How can an antibody cover the greasy side chains of a largely helical surface without stranding the charged ones scattered among them? That is the problem posed by this site on a DUF6877 domain-containing protein from Companilactobacillus.

The target reads: MNLNNDPIERLLEISDRLPITVLADIKSRMGDWMLSGGKKDDSYMWQQVKFAENWLIFNGGNSNEED

The starting antibody Fv reads: VH: QVQLPESGPRLVKPSETLSLTCSVSGESIISVKSIWTWIRQHPGKGLEWIGNILFVIFANYSPSLKTRLTISIDTSKNQFYLRLNSATAADTAVYYCARIRFLKTGKILISLGMDVWGQGTTVTVSS VL: DIVMTQSPLSLPVTPGEPASISCRSSQSLLLSNGKDYLDWYLQKPGQSPQLLIYLASNRFSGVPDRFSGSGSGTYFTLKISRVEAEDVGVYYCMQILFLPLTFGQGTKVEIK

In silico complex, binder last:
Amino acid sequence: MNLNNDPIERLLEISDRLPITVLADIKSRMGDWMLSGGKKDDSYMWQQVKFAENWLIFNGGNSNEED
Amino acid sequence: QVQLPESGPRLVKPSETLSLTCSVSGESIISVKSIWTWIRQHPGKGLEWIGNILFVIFANYSPSLKTRLTISIDTSKNQFYLRLNSATAADTAVYYCARIRFLKTGKILISLGMDVWGQGTTVTVSS
Amino acid sequence: DIVMTQSPLSLPVTPGEPASISCRSSQSLLLSNGKDYLDWYLQKPGQSPQLLIYLASNRFSGVPDRFSGSGSGTYFTLKISRVEAEDVGVYYCMQILFLPLTFGQGTKVEIK
Repeated sequence: MNLNNDPIERLLEISDRLPITVLADIKSRMGDWMLSGGKKDDSYMWQQVKFAENWLIFNGGNSNEED
Repeated sequence: QVQLPESGPRLVKPSETLSLTCSVSGESIISVKSIWTWIRQHPGKGLEWIGNILFVIFANYSPSLKTRLTISIDTSKNQFYLRLNSATAADTAVYYCARIRFLKTGKILISLGMDVWGQGTTVTVSS
Repeated sequence: DIVMTQSPLSLPVTPGEPASISCRSSQSLLLSNGKDYLDWYLQKPGQSPQLLIYLASNRFSGVPDRFSGSGSGTYFTLKISRVEAEDVGVYYCMQILFLPLTFGQGTKVEIK
């Protein structure tokens, strides 16, 4: 078993904590990369995962409910 | 213009696999502006999202169906698919495919909703 | 999961009169971009659902201006200023912010 070295699998693990509009952005970027001949474990793919993780840190984190 | 006819067997025996096809016309299934989605509706009940295609080989699934559900895509046929293993009477429903449309505003996409739906196909799970 | 609760579940109406449907979400649907990720759909008898309102207040193309959406955060309203016979069916709100996507129970609008 890989130690989660697949960027797409990493994205799927956090996908339920991301807005679908963020997922749609990431999907389009990763999809375009792979359709243009890029590999699914290239650094560009990991950059998209990093973007998703940063979004969680700055915008969504651990559900900061204020009601 | 864009159309999403669903097709597949209308009667499925218990324990067998429910399999449906959504044929996309009028738009490429790899469009960056769209997410392709399955919705179902039990008799006399409301709407339930069951999953969507995220990438060519990856999908998001409803937690309640995740262990039995596969959603896949064939880009050469411009189709996406629903497979639900171990069907039971509780899976009897009208199944819809739908497109979630996105608009690019500057550098980010925003949702414009599920703007195109298939006509729906009724699947009955019965002996 | 974000729970969507509609009220009323049944709404008998007289043609020409206004109607109002409310939708409450268990979590805020307001994203940091200032948009509320809440849609309204109509399912007319025997038909597939059709989009009426996206992002809480934007009418989808071809939807009559008697339909309007409002609200923010956790509470949203769909209004029909003057109900017509063709407006009968089941109205659903849906949150389109986080997976799993979730619908309200539906509000059945009928002519009384």

Every structure here is a model, and every verdict on binding comes from a calculation rather than an experiment. Antibody residues are marked VH or VL and numbered sequentially along each chain; unmarked residues belong to the target. Each round mutates the reference, meaning the best design so far.

What is the predicted effect of VH L109V on binding? Positive. The leucine, in CDR-H3, lies against A24 and D25 and makes a backbone hydrogen bond with T21. Valine keeps that bond and the D25 contact but gives up A24, while VH L54 gains a backbone hydrogen bond with K27. The shorter side chain may let the surfaces settle together more comfortably. This becomes the reference.

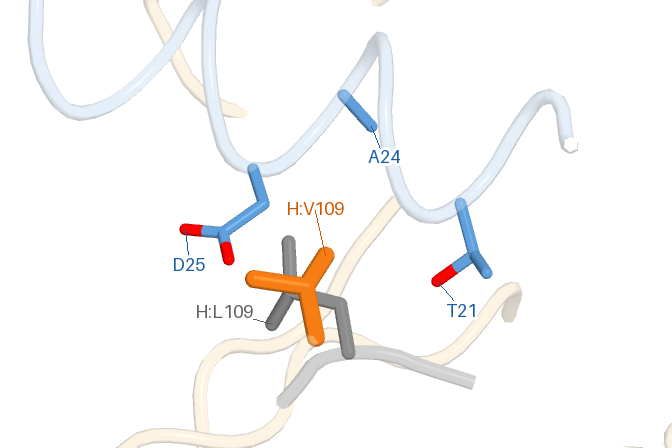
VH L109V beside target T21, A24 and D25, with the old side chain gray, the new one orange and target residues blue. These views use one predicted model apiece and draw its polar contacts as dashes; some don't hold up in repeat predictions, and the text doesn't count them.

What does VH S31R do to modelled binding? It weakens it. Serine and arginine make the same backbone hydrogen bond from CDR-H1 to K27, so the contacts do not explain the loss. The reference keeps its serine.

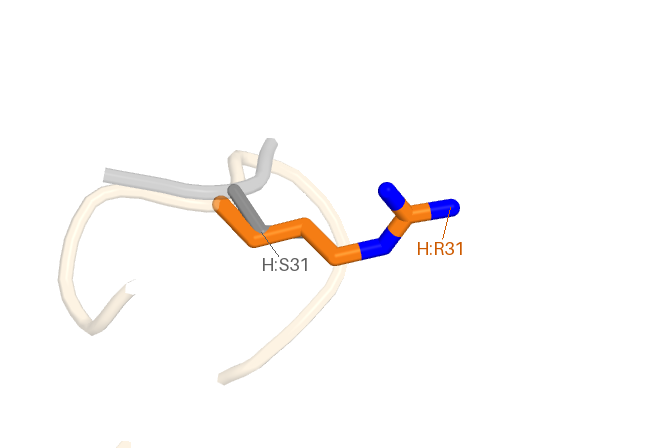
VH S31R, with no target residue near enough to be drawn.

What does VH I35W with VL F98E/L99I do to the computed strength of the complex? Weakens it. The tryptophan adds L23 to the I20 and A24 contacts of VH I35, and VL I99 settles against I20. However, VL F98 in CDR-L3 covers L18, P19 and W55, whereas glutamate only grazes the target. Trading a ring for a charge beside these nonpolar residues is a plausible cost, though it cannot be separated from the other mutations.

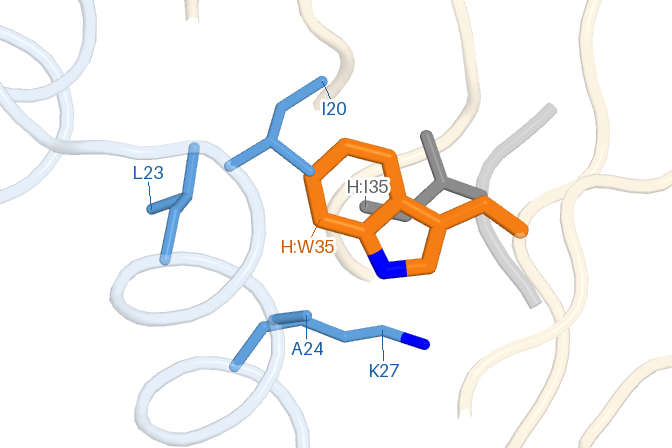
VH I35W with target I20, L23, A24 and K27.

Is binding predicted to be tighter or looser after VH L54W with VL Q27K/L31E? Much looser. In CDR-H2, tryptophan retains the leucine's packing on L23 and K27 and adds A24, but the backbone bond with K27 disappears. VH S34 and F55 also lose their hold on K27, which suggests crowding. VL K27 hardly reaches the target, and VL E31 brings a charge near P19 while touching as lightly as the leucine it replaces.

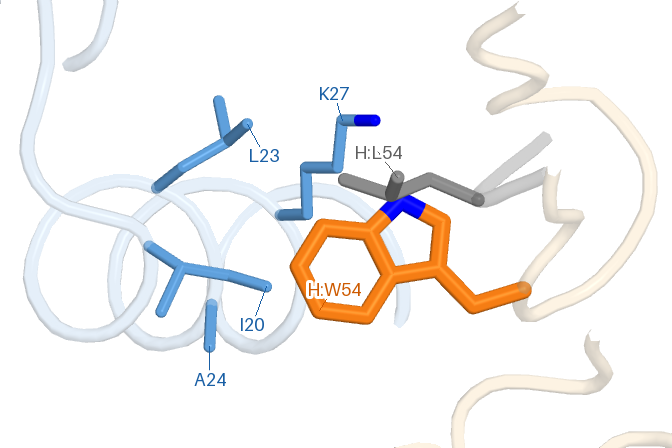
VH L54W with target I20, L23, A24 and K27.

Would VH I35V/N52W/N60F be expected to help or hurt the interaction? Hurt, badly. In the reference, VH I35 rests on I20 and A24, VH N52 brushes I20, and VH N60 hydrogen-bonds to S15. The mutant yields no trustworthy pose, so its contacts cannot be read. Two large rings may simply not fit where the asparagines sit.

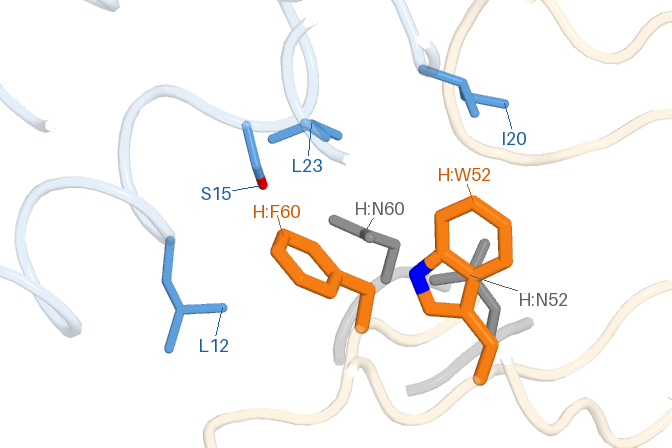
VH N60F and N52W with target L12, S15, I20 and L23.

Could you tell me whether VH I35L/F58L/F102Y improves or spoils predicted binding? It spoils it. The VH F58 ring spans I8, L11, L12 and S15, while leucine reaches only I8 and E9. VH L35 exchanges A24 for K27, and VH Y102 keeps A24 but lets go of I20. Thinner coverage of the hydrophobic surface probably matters, although no single mutation can be blamed.

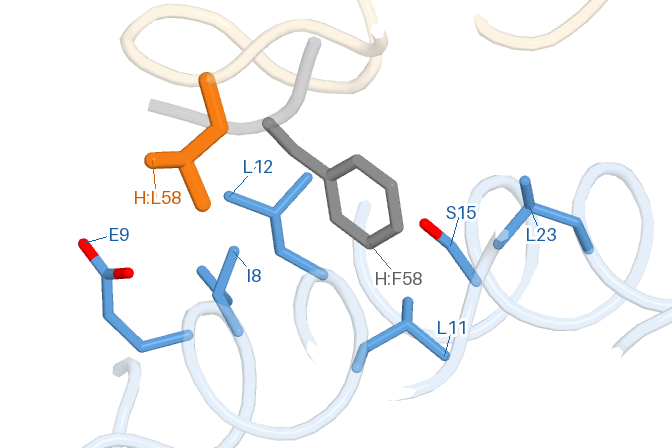
VH F58L with target I8, E9, L11, L12, S15 and L23.

What is the computed effect of VH F55L/N60Q/K104R with VL L99T? Positive. In CDR-H3, arginine preserves the salt bridge from VH K104 to D25 and adds a hydrogen bond to S28, despite remaining near the positive R29. Its broad guanidinium group is well suited to serving both partners. Meanwhile, VH L55 loses the phenylalanine's packing on I8, K27, M30 and M34, though VH V56 moves onto K27 and M30. VH Q60 drops the S15 bond, and VL T99 remains peripheral. The arginine is an appealing but unproven explanation, and all four mutations enter the reference.

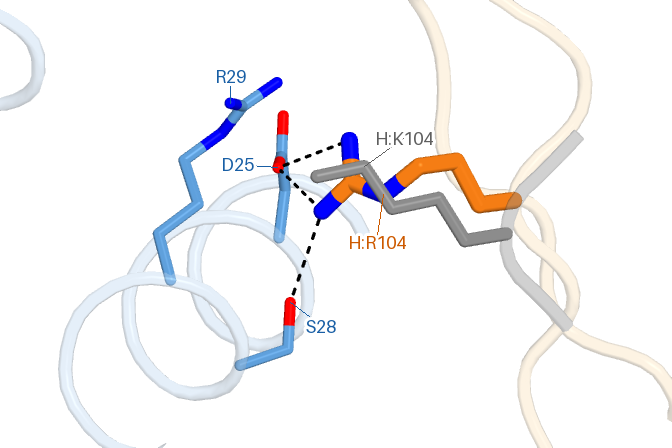
VH K104R with target D25, S28 and R29.

What does VH I110L/S111I with VL F98R do to predicted binding? It weakens it. VH I111 packs against I20 and T21, where serine only skims T21, and VH L110 loses a faint T21 contact. VL R98 replaces the ring's packing along R17, L18 and P19 with a hydrogen bond to the R17 backbone. That may be a poor exchange, but VH I35 also slips off I20, leaving the cause uncertain.

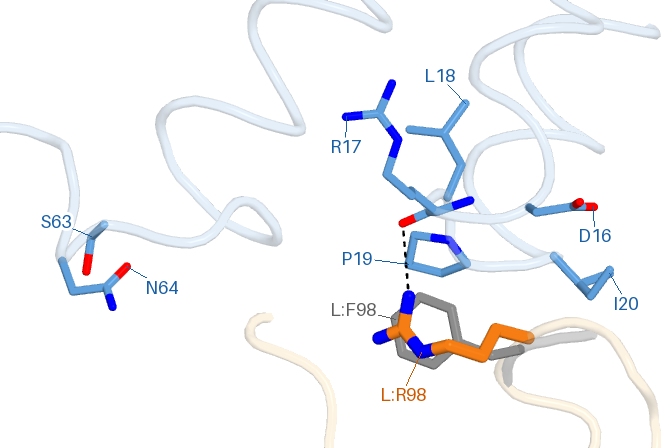
VL F98R with target D16 through I20, S63 and N64.

What does VH S31N/R101H/S111I do to the modelled strength of the complex? Nothing notable. VH position 31 still just brushes K27, VH position 101 stays clear of the target, and VH I111 firms up the T21 contact. VH R104 gains a salt bridge with D32, but VH I35 and V56 lose packing. Gains and losses may cancel, and the reference stands.

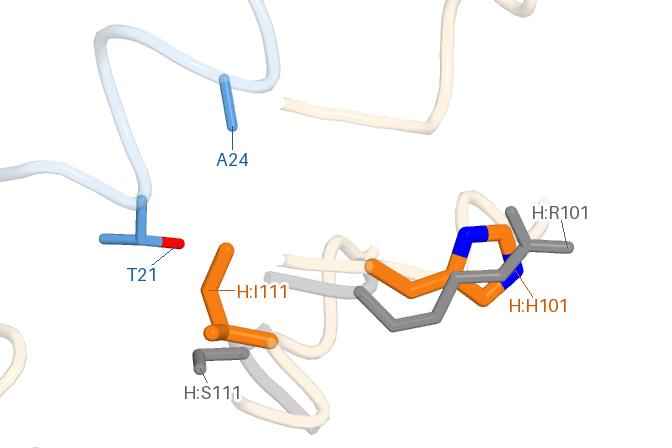
VH S111I and R101H with target T21 and A24.

Tighter or looser, by prediction, after VH L55F/I57D with VL F98Y? Tighter. The restored VH F55 lies against K27, M30 and M34, an improvement on the leucine's glancing contacts, and the backbone bonds from VH S31 and L54 to K27 return. VL Y98 covers R17, L18 and P19 just as phenylalanine does. VH D57 lightly touches L12, where isoleucine has no lasting contact. Better seating around K27 may explain the gain, and the three mutations are carried forward together.

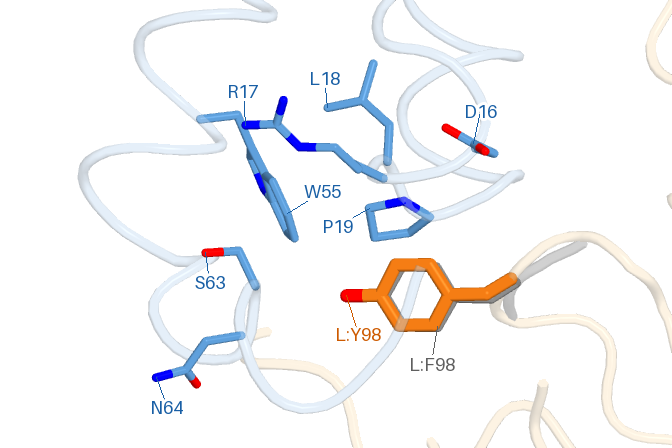
VL F98Y with target D16 through P19, W55, S63 and N64.

Would VH K107Y help or hurt the modelled interaction? Neither, really. This CDR-H3 lysine only skirts D25 and R29, and tyrosine only skirts D25. The position seems too peripheral for the swap to matter, so the lysine stays.

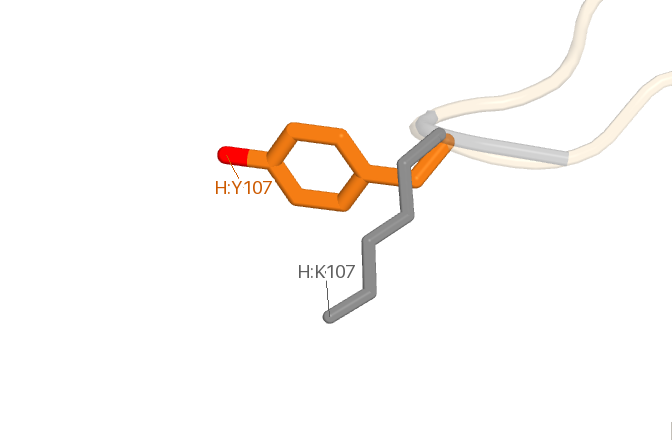
VH K107Y, with no target residue within drawing range.

Does VH D57G/Q60G with VL S32I improve or spoil computed binding? It spoils it severely. The glycines remove light contacts with L12 and with S15, D16 and L23. In CDR-L1, isoleucine presses on N59 more firmly than serine does, while VL Y98 loses R17. These modest shifts hardly account for so large a drop. One possibility is that two glycines leave CDR-H2 too flexible.

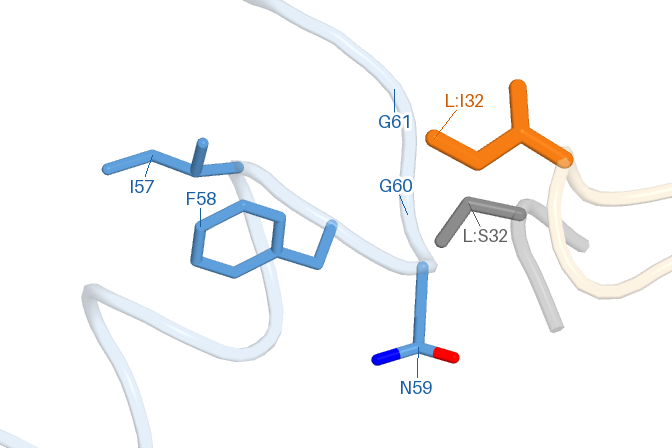
VL S32I with target I57 through G61, the old binder laid onto the new pose.

What is the predicted effect of VH V32T? Neutral. Threonine has nearly the shape of this CDR-H1 valine, keeps its packing on S28 and G31, and adds a hydrogen bond to D32. That bond may only repay the cost of taking the polar groups out of water. The reference is unchanged.

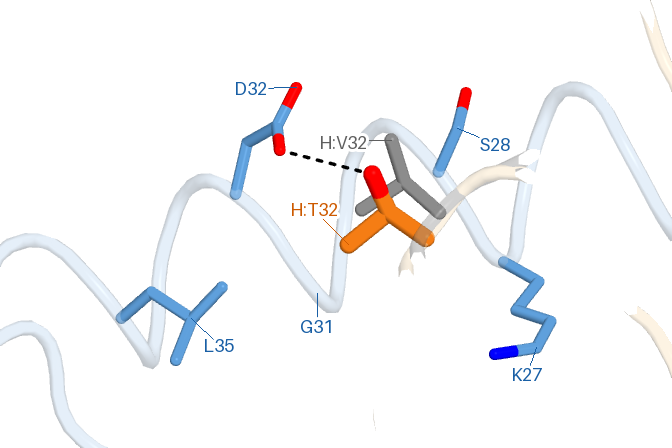
VH V32T with target K27, S28, G31, D32 and L35.

What is VH S31N/F55D with VL L97M/Y98R expected to do to binding? It weakens it greatly. VH N31 keeps the backbone bond with K27, and VL M97 keeps both the P19 packing and the backbone bond with I20. VH D55, however, abandons K27, M30 and M34, and VL R98 merely brushes the stretch that tyrosine covers. A short, charged aspartate is a poor match for methionines, making it a likely contributor.

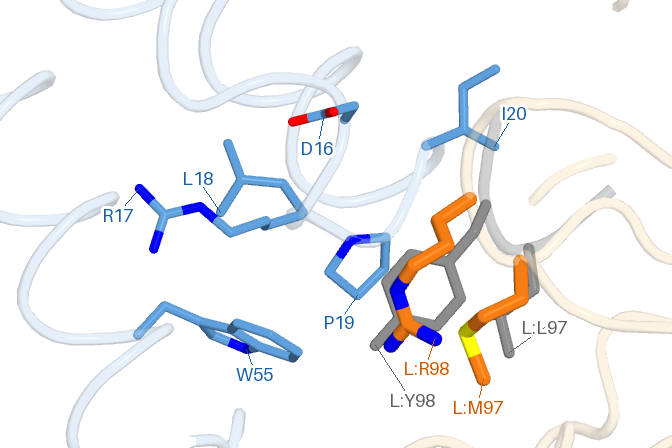
VL Y98R and L97M with target D16 through I20 and W55.

What does VH F55L/S111I with VL Y98R do to the predicted strength of the complex? Nothing notable, so the reference stays. This time VH L55 holds all the phenylalanine's contacts, VH I111 adds packing on T21, and VL R98 again touches only lightly. Arginine is therefore tolerable there in some combinations. That points more toward VH F55D in the previous round, without isolating it.

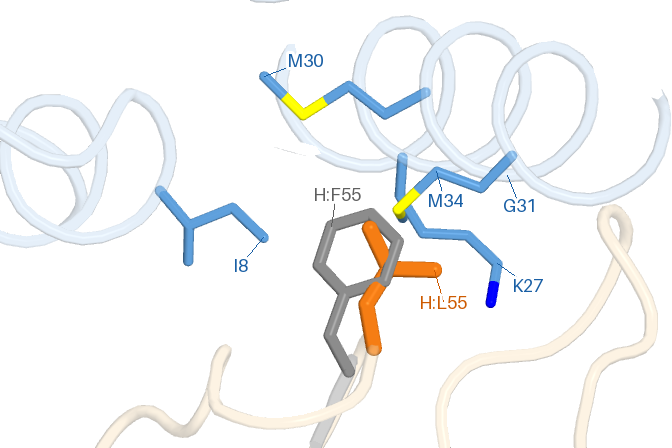
VH F55L with target I8, K27, M30, G31 and M34.

The best design overall comes from round ten. It carries VH I57D/N60Q/K104R/L109V and VL F98Y/L99T, has a confidently modelled interface, and is predicted to bind far better than the start.

Its sequence is: VH: QVQLPESGPRLVKPSETLSLTCSVSGESIISVKSIWTWIRQHPGKGLEWIGNILFVDFAQYSPSLKTRLTISIDTSKNQFYLRLNSATAADTAVYYCARIRFLRTGKIVISLGMDVWGQGTTVTVSS VL: DIVMTQSPLSLPVTPGEPASISCRSSQSLLLSNGKDYLDWYLQKPGQSPQLLIYLASNRFSGVPDRFSGSGSGTYFTLKISRVEAEDVGVYYCMQILYTPLTFGQGTKVEIK

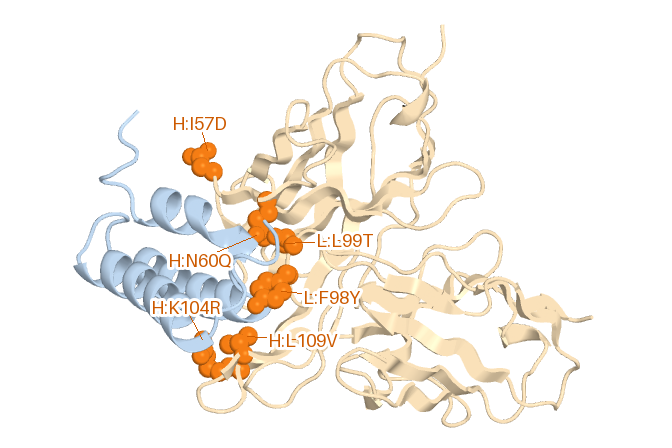
The final complex, with the target pale blue, the binder pale orange and side chains that differ from the start shown as orange spheres.

What, then, does this target want? The predictions favor nonpolar cover for its hydrophobic patches: VH F58 over I8, L11 and L12; phenylalanine, or in some settings leucine, at VH 55 against M30 and M34; and VH I35 and F102 over I20 and A24. VL L31, L97 and L101 surround P19 and I20, with an aromatic ring at VL 98 along R17 to P19.

The favored polar contacts are backbone hydrogen bonds from VH S31 and L54 to K27, VH V109 to T21 and VL L97 to I20, together with VH R104 reaching D25 and S28. Valine at VH 109 is the only gain traced to a single mutation, and arginine at VH 31 the only such loss. More tentatively, since these come from combined mutations, the predictions disfavor acids at VH 55 and VL 98, large rings at VH 35, 52, 54 and 60, and paired glycines at VH 57 and 60.